# Designing a minibinder against Diptera thioredoxin

The target is thioredoxin from Diptera: MVYQVKDKADLDGQLTKAAGKLVVLDFFATWCGPCKMISPKLVELSAQYPDSVVILKIDVDDCEDIAMEYNISSMPTFVFLKNGDKIQEFAGANATRLEDVIKANI

The starting minibinder is: SDAAFFASPRNVRKLLFSLKLHINMLEMLLDNPEQDKQITEFYVEQIDIHLGIISRALKYESVSPESKEKFREARRRLRALRARNVARLAQ

A model of the two together, with the target as the first chain:
């Protein structure tokens, strides 16, 4: 599943729904070329692991509070959560690394 | 409204965070000498959009002197980045 988060309360609800699954937060901006280029890979990976992975997209311009909470300094940034705990984070549109981290944590 | 937005210290802090994030990304994206000219033009347009936002923020007395200095630093970074890339486009 790939879902675009609307606000902090929505994020909290989505994290509760995703208990037991790997959650990937994808911090992006609409004009960010690398963010757009990696987006199809996120859809592909979500479809490959539909019962194990939830991908939550966070537009940093709509959800500045969330981006500030996670101290985002570049885009795209991927934050990996399991049961509310951050297990890994990296920046950059590295599709191989994204897939490797997902596979290692499902 | 702009006046209401810039009267909120929280909104100003959020805008400054967003500006810093976008400037970091623009600097990284425009640090590619092999960048396509049309893509470079698109990113220069993004610089101009952000410079406009800064110009509006600097007009409001409700924005603290401390925050205005942060907006001016963001403006300096964007102007330097713009100048380098506009000169490259002219070649």
């Amino acid at each position: 599943m790939v879902y675009q988060v609307k606000d902090k309360a929505d994020l909290d609800g989505q994290l509760t729904k995703a208990a037991g699954k790997l959650v990937v937060l994808d911090f992006f901006a609409t004009w960010c070329g690398p963010c757009k280029m990696i987006s199809p890979k996120l859809v592909e990976l979500s479809a490959q692991y539909p019962d194990s992975v939830v991908i939550l997209k966070i537009d940093v311009d709509d959800c500045e509070d969330i981006a500030m909470e996670y101290n985002i300094s570049s885009m795209p940034t991927f934050v990996f959560l399991k049961n509310g705990d951050k297990i890994q984070e990296f920046a950059g549109a590295n599709a191989t690394r994204l897939e490797d981290v997902i596979k290692a944590n499902i | 409204s702009d006046a209401a937005f810039f009267a909120s210290p929280r909104n100003v802090r959020k805008l400054l965070f967003s500006l810093k994030l976008h400037i970091n990304m623009l600097e990284m994206l425009l640090d590619n000498p092999e960048q396509d000219k049309q893509i470079t033009e698109f990113y220069v347009e993004q610089i101009d959009i952000h410079l406009g936002i800064i110009s509006r923020a600097l007009k409001y007395e409700s924005v603290s002197p401390e925050s205005k200095e942060k907006f001016r630093e963001a403006r300096r970074r964007l102007r330097a980045l713009r100048a380098r890339n506009v000169a490259r486009l002219a070649q």

Nothing here was measured in a lab: all structures and outcomes are computed predictions.

## F17L

Is it true that the F17L candidate binds about as well as the starting design, our first reference? No, it is predicted to bind worse.

Phe17, in the binder's second helix, rests against the target's Ala67, Met68 and Ile72. With leucine there, the complex cannot be placed reliably. Leucine is also hydrophobic, but it may lack the reach and flat face needed to cover this patch. Phe17 stays.

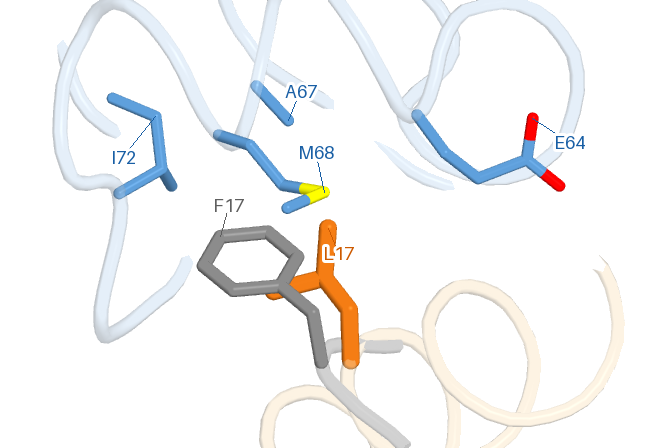
F17L near target Glu64, Ala67, Met68 and Ile72, with the old side chain gray, the new one orange and the target's residues blue. Each close-up shows one of several predicted models, with close polar atoms joined by dashes; a bond that most other predictions lack is treated as absent in the text.

## H22M+Y43I

Is H22M+Y43I beneficial, detrimental or neutral? It is predicted to be beneficial and becomes the reference.

His22, in the binder's second helix, lies against target Trp31 and hydrogen-bonds to it and to Asp61. Met22 keeps only the nonpolar contact with Trp31. In the third helix, Tyr43 grazes target Trp31, Gly33 and Pro34, whereas Ile43 has no lasting partner on the target.

The binder also shifts: its Phe17 reaches target Glu64, its Leu21 trades Ser74 for Trp31, and its Leu26 leaves Trp31. Flexible methionine may fit the tryptophan ring well, but neither replacement can be credited alone.

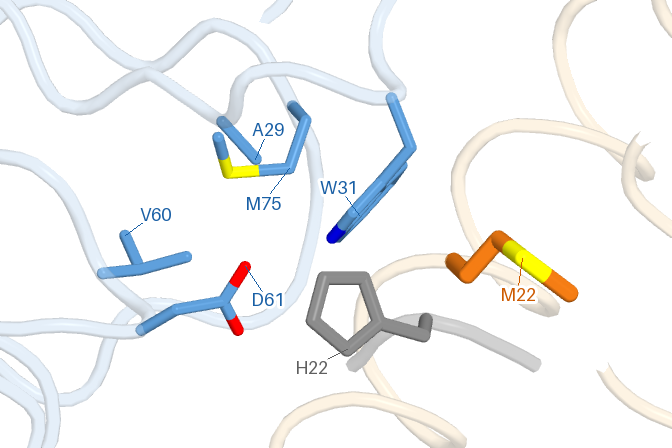
H22M beside target Ala29, Trp31, Val60, Asp61 and Met75.

## I39A

Would I39A hurt how the binder holds the target? No, it is predicted to help greatly, and this candidate becomes the reference.

Ile39, in the binder's third helix, only brushes target Met37, and alanine makes no consistent contact. The smaller side chain might relieve crowding or favor the helix, but the contacts do not explain so large a gain.

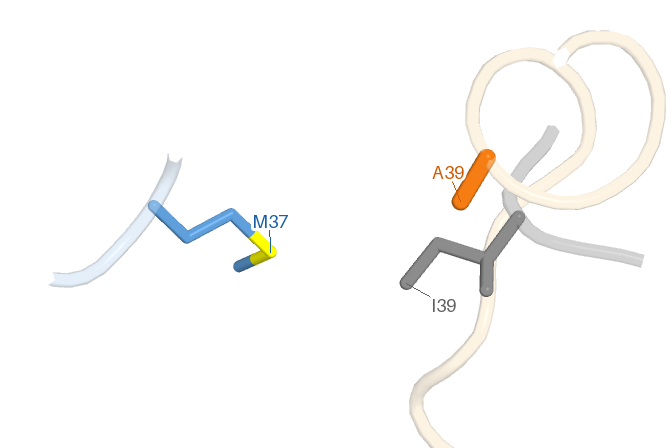
I39A with target Met37.

## F17Y+F42Q

Does F17Y+F42Q enhance affinity, reduce it or leave it alone? It reduces predicted affinity, so the reference stands.

Binder Tyr17 keeps phenylalanine's contacts with target Ala67 and Met68, also touches Glu64, and hydrogen-bonds to the backbone of Ile72. Binder Ser18 gains a hydrogen bond to target Trp31. In the third helix, however, Phe42 covers target Trp31 and Gly33, and Gln42 lets go of both. Losing that aromatic cover may outweigh the new bonds, though the replacements are not tested separately.

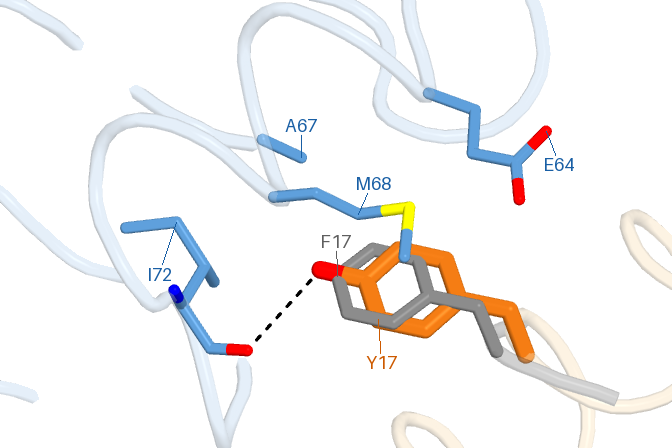
F17Y among target Glu64, Ala67, Met68 and Ile72.

## I53E

Does I53E strengthen or weaken the complex? It is predicted to weaken it, and Ile53 is retained.

Neither side chain at this position in the binder's third helix keeps in touch with the target, so the contacts offer no explanation. Putting a charge in place of a hydrophobic residue could disturb how the binder's own helices fit together.

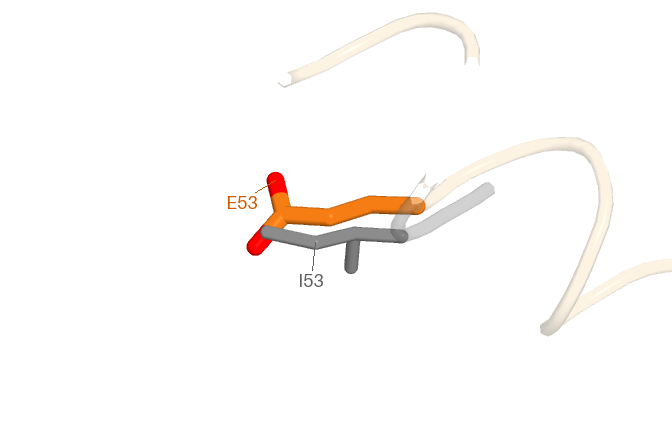
I53E, with no target residue close enough to draw.

## R76Q

After R76Q, does binding go down? No, predicted binding stays about level, and the reference is unchanged.

Neither arginine nor glutamine engages the target from this spot in the binder's fourth helix. Both are polar and comfortable in helices, which may be why losing the charge matters little.

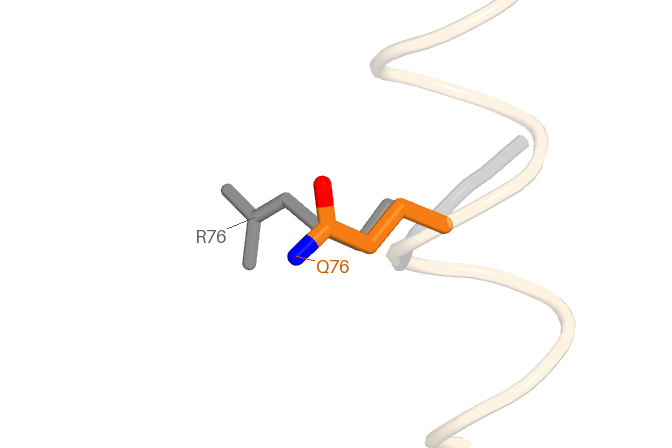
R76Q, with no target residue near enough to show.

## V86E

Is it true that the V86E candidate and the reference bind about equally? No, the candidate is predicted to bind worse and is set aside.

Position 86, in the binder's fourth helix, has no regular target partner before or after, yet contacts change elsewhere. Binder Asn24, Met28 and Phe42 pick up target Ser73, Ala91 and Cys32, respectively, while binder Gln46 and His50 both leave Trp31. The replacement may act indirectly, with the new contacts failing to make up for a less enclosed tryptophan.

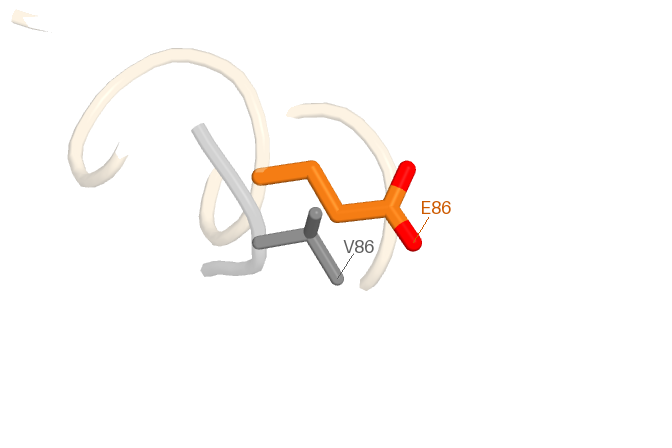
V86E, with the old binder laid onto the new pose and no target residue within drawing range.

## R79Y

Would you label R79Y beneficial, detrimental or neutral? The prediction is detrimental, so Arg79 remains.

This replacement puts an aromatic ring in place of a flexible, charged side chain in the binder's fourth helix. Neither residue holds a target contact, and the interface gives no evident reason for the loss.

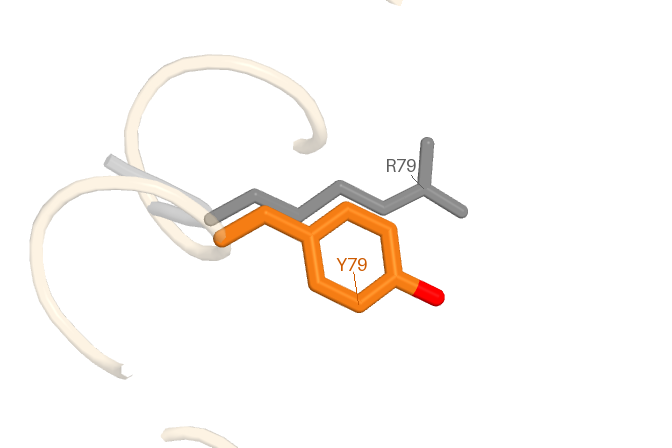
R79Y, with no target residue close enough to appear.

## F17W+M22H

Would F17W+M22H hurt binding? Yes, it is predicted to hurt badly, and the reference is kept.

In the reference, binder Phe17 meets target Ala67 and Met68, and Met22 meets Trp31. The candidate has no dependable modelled arrangement on the target. Tryptophan may be too bulky at 17, while histidine at 22 undoes part of an earlier favorable pair. Either or both could be responsible.

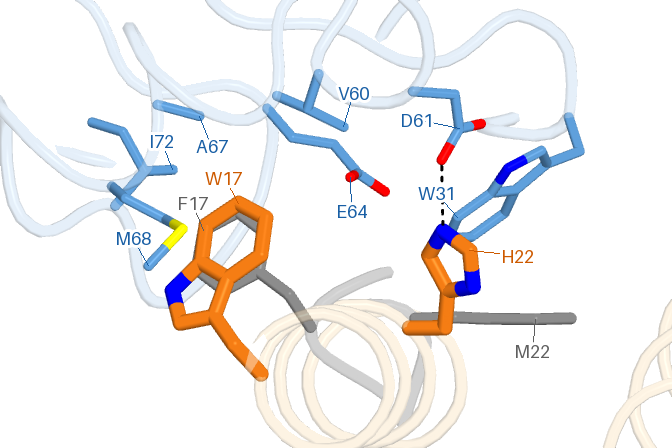
F17W+M22H with target Trp31, Val60, Asp61, Glu64, Ala67, Met68 and Ile72.

## L21P+M22I

Is L21P+M22I affinity-enhancing, affinity-reducing or neutral? It sharply reduces predicted affinity and is not carried forward.

Binder Leu21 sits at the heart of the interface, among target Trp31, Val60, Ile72, Ser73 and Met75, with Met22 alongside on Trp31. After the replacements, the binder's position is uncertain. Proline removes leucine's reach and tends to break helices, making it the likelier culprit, though stiff, branched isoleucine may contribute too.

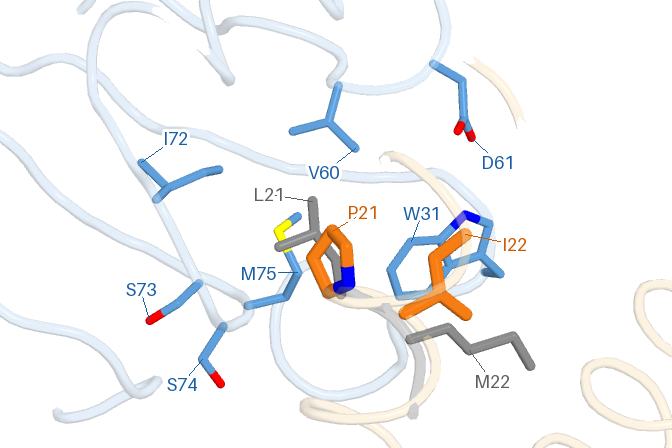
L21P+M22I laid onto the earlier design's pose, with target Trp31, Val60, Asp61, Ile72, Ser73, Ser74 and Met75.

## L29I

Does L29I make the complex stronger or weaker? Neither, to any real degree, in the prediction. The reference keeps Leu29.

In the binder's second helix, leucine and isoleucine both touch target Pro34. This contact appears to accept either shape of medium-sized hydrophobic side chain.

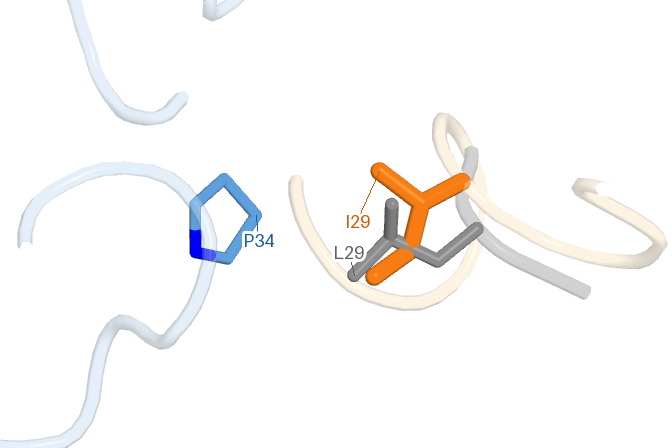
L29I next to target Pro34.

## N85F

Does binding drop after N85F? No, it is predicted to rise, and this candidate becomes the reference.

Neither asparagine nor phenylalanine at this position in the binder's fourth helix makes lasting contact with the target. Elsewhere, binder Ser18 gains a hydrogen bond to target Trp31, but that bond also appears in the unfavorable F17Y+F42Q candidate, so it is no guarantee of improvement. Phenylalanine may steady the binder's own fold.

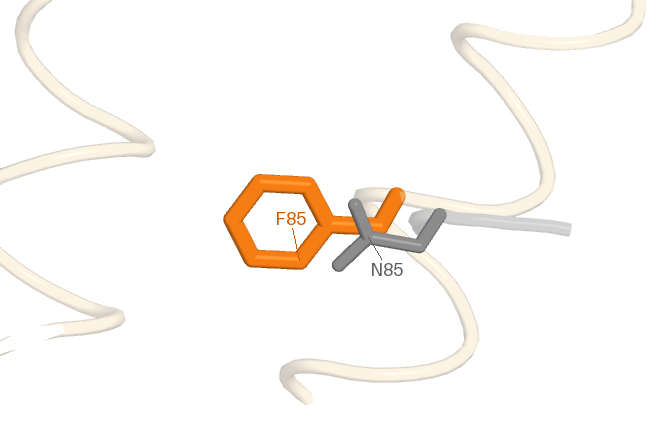
N85F, with no target residue near enough to draw.

## K14I+F17R

True or false: does K14I+F17R leave binding about the same? False: predicted binding is far worse, and the reference holds.

Lys14, in the binder's second helix, lies along target Glu64 and forms a salt bridge with it, while Phe17 covers Ala67 and Met68. The candidate yields no trustworthy placement. Isoleucine cannot pair with an acid, and arginine brings a charge to a nonpolar patch, so both replacements plausibly cost something.

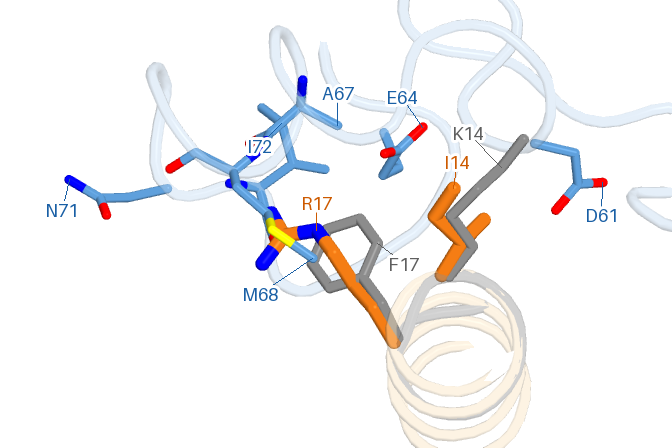
K14I+F17R laid onto the earlier design's pose, with target Asp61, Glu64, Ala67, Met68, Asn71 and Ile72.

## N24A+H50A

Which describes N24A+H50A: beneficial, detrimental or neutral? It is predicted to be strongly detrimental, so both original residues stay.

Asn24, in the binder's second helix, hydrogen-bonds to the backbone of target Ser73 and touches Ser74. His50, in the third helix, leans on target Trp31. With both cut back to alanine, the modelled complex becomes unreliable. A methyl group can supply neither the hydrogen bond nor the ring contact, but which loss matters more is unresolved.

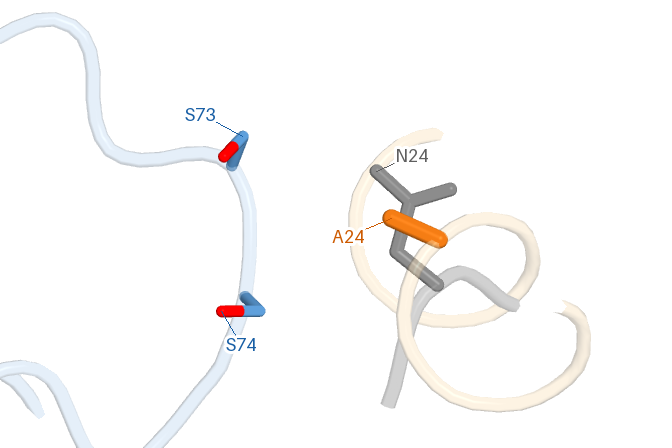
N24A beside target Ser73 and Ser74.

## K14L+F42I

Would K14L+F42I harm the binder's grip? Yes, severely, according to the prediction, and the candidate is dropped.

Binder Lys14 pairs with target Glu64, and Phe42 now spans target Trp31, Gly33 and Lys36. No clear binding arrangement emerges for the candidate. Leucine gives up the charge, and isoleucine offers less surface than an aromatic ring. Both losses could matter, and this pair cannot separate them.

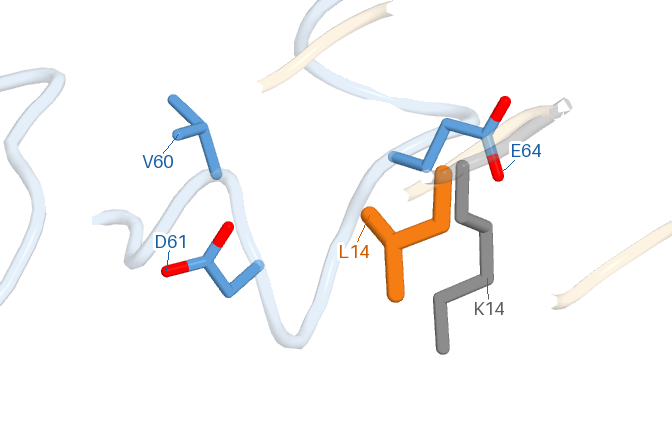
K14L near target Val60, Asp61 and Glu64.

## M22K

Does M22K raise affinity, lower it or have no effect? It lowers predicted affinity greatly, and Met22 is kept.

Like methionine, binder Lys22 touches target Trp31, and it adds a salt bridge to Asp61. Binder Phe17 and Leu21 also gain target Ile72 and Ser74, respectively. Meanwhile, binder Arg10 loses its salt bridge to target Glu64, Ser18 loses its hydrogen bond to Trp31, and Leu21 slips off that ring.

Drawing a charge in beside the tryptophan may cost more, in shed water and disturbed neighbors, than the new salt bridge repays.

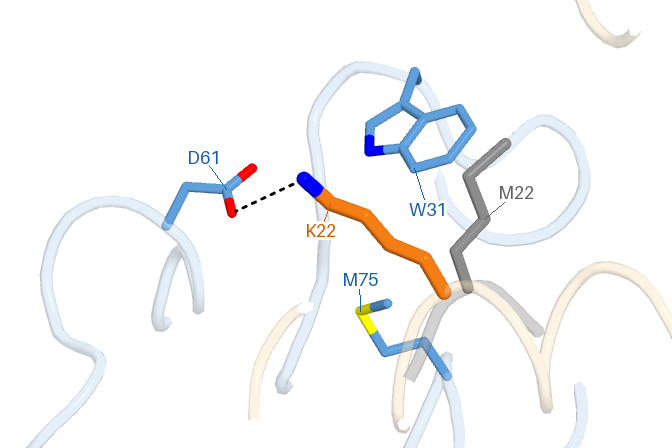
M22K with target Trp31, Asp61 and Met75.

## K14N

Does K14N strengthen or weaken the complex? It is predicted to weaken it greatly, leaving the reference unchanged.

Binder Lys14 offers target Glu64 both a long side chain to lie against and a positive charge. With short, neutral asparagine, the binder cannot be positioned with confidence. This replacement isolates position 14 and suggests that polarity alone is not enough, in keeping with the candidates that carry isoleucine or leucine there.

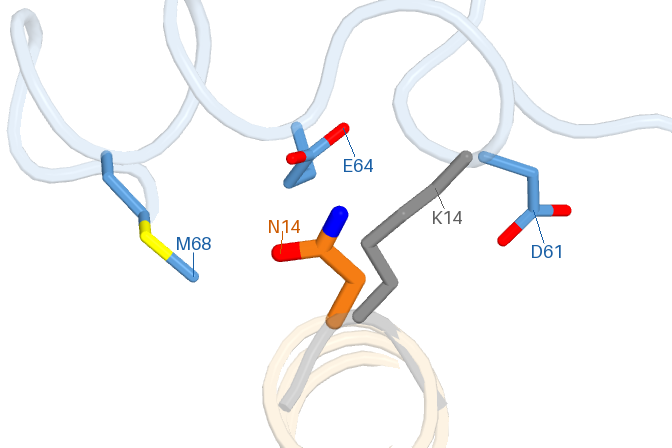
K14N laid onto the earlier design's pose, with target Asp61, Glu64 and Met68.

## The resulting design

The best design carries H22M+Y43I+I39A+N85F. It is predicted to bind far better than the start, with a confidently modelled interface.

Its sequence is: SDAAFFASPRNVRKLLFSLKLMINMLEMLLDNPEQDKQATEFIVEQIDIHLGIISRALKYESVSPESKEKFREARRRLRALRARFVARLAQ

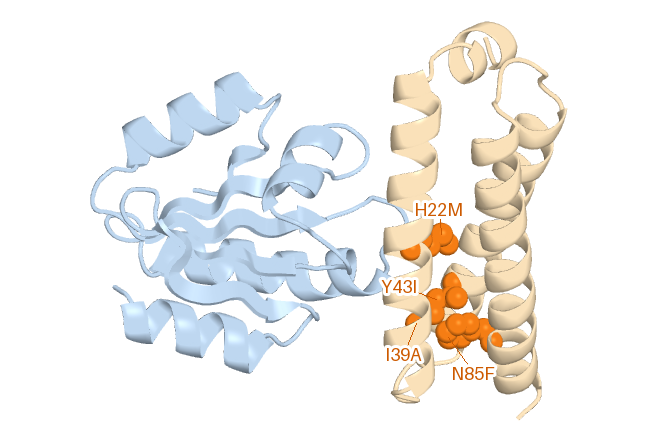
The whole final complex, with the target pale blue, the binder pale orange and the side chains that differ from the start as orange spheres.

## What this target wants from a binder

The predictions favor enclosing the target's Trp31 from the binder's second and third helices. Binder Leu21, Met22, Met25 and Phe42 supply hydrophobic surface, Gln46 and His50 add to the enclosure, and Ser18 hydrogen-bonds to target Trp31 and Asp61. Leu21 and Met25 also reach target Met75. Several of these roles rest on modelled contacts or paired replacements alone.

Around that center, the predictions favor phenylalanine at binder position 17 for target Ala67 and Met68, and a long, positive side chain at 14 for Glu64, supported by Arg10. Binder Asn24 provides a hydrogen bond to the target's Ser73 backbone, and either leucine or isoleucine at 29 suits target Pro34. Outside the lasting contacts, the favored binder residues include Ala39, Ile53, Arg79, Phe85 and Val86, for reasons that remain uncertain.

The predictions argue against removing the charge at binder position 14, introducing lysine at 22, or putting leucine at 17. Less directly, they discourage proline at 21 and trimming the side chains at 24, 42 and 50. Above all, they favor preserving the fit around the target's Trp31 over adding a polar bond that comes at its expense.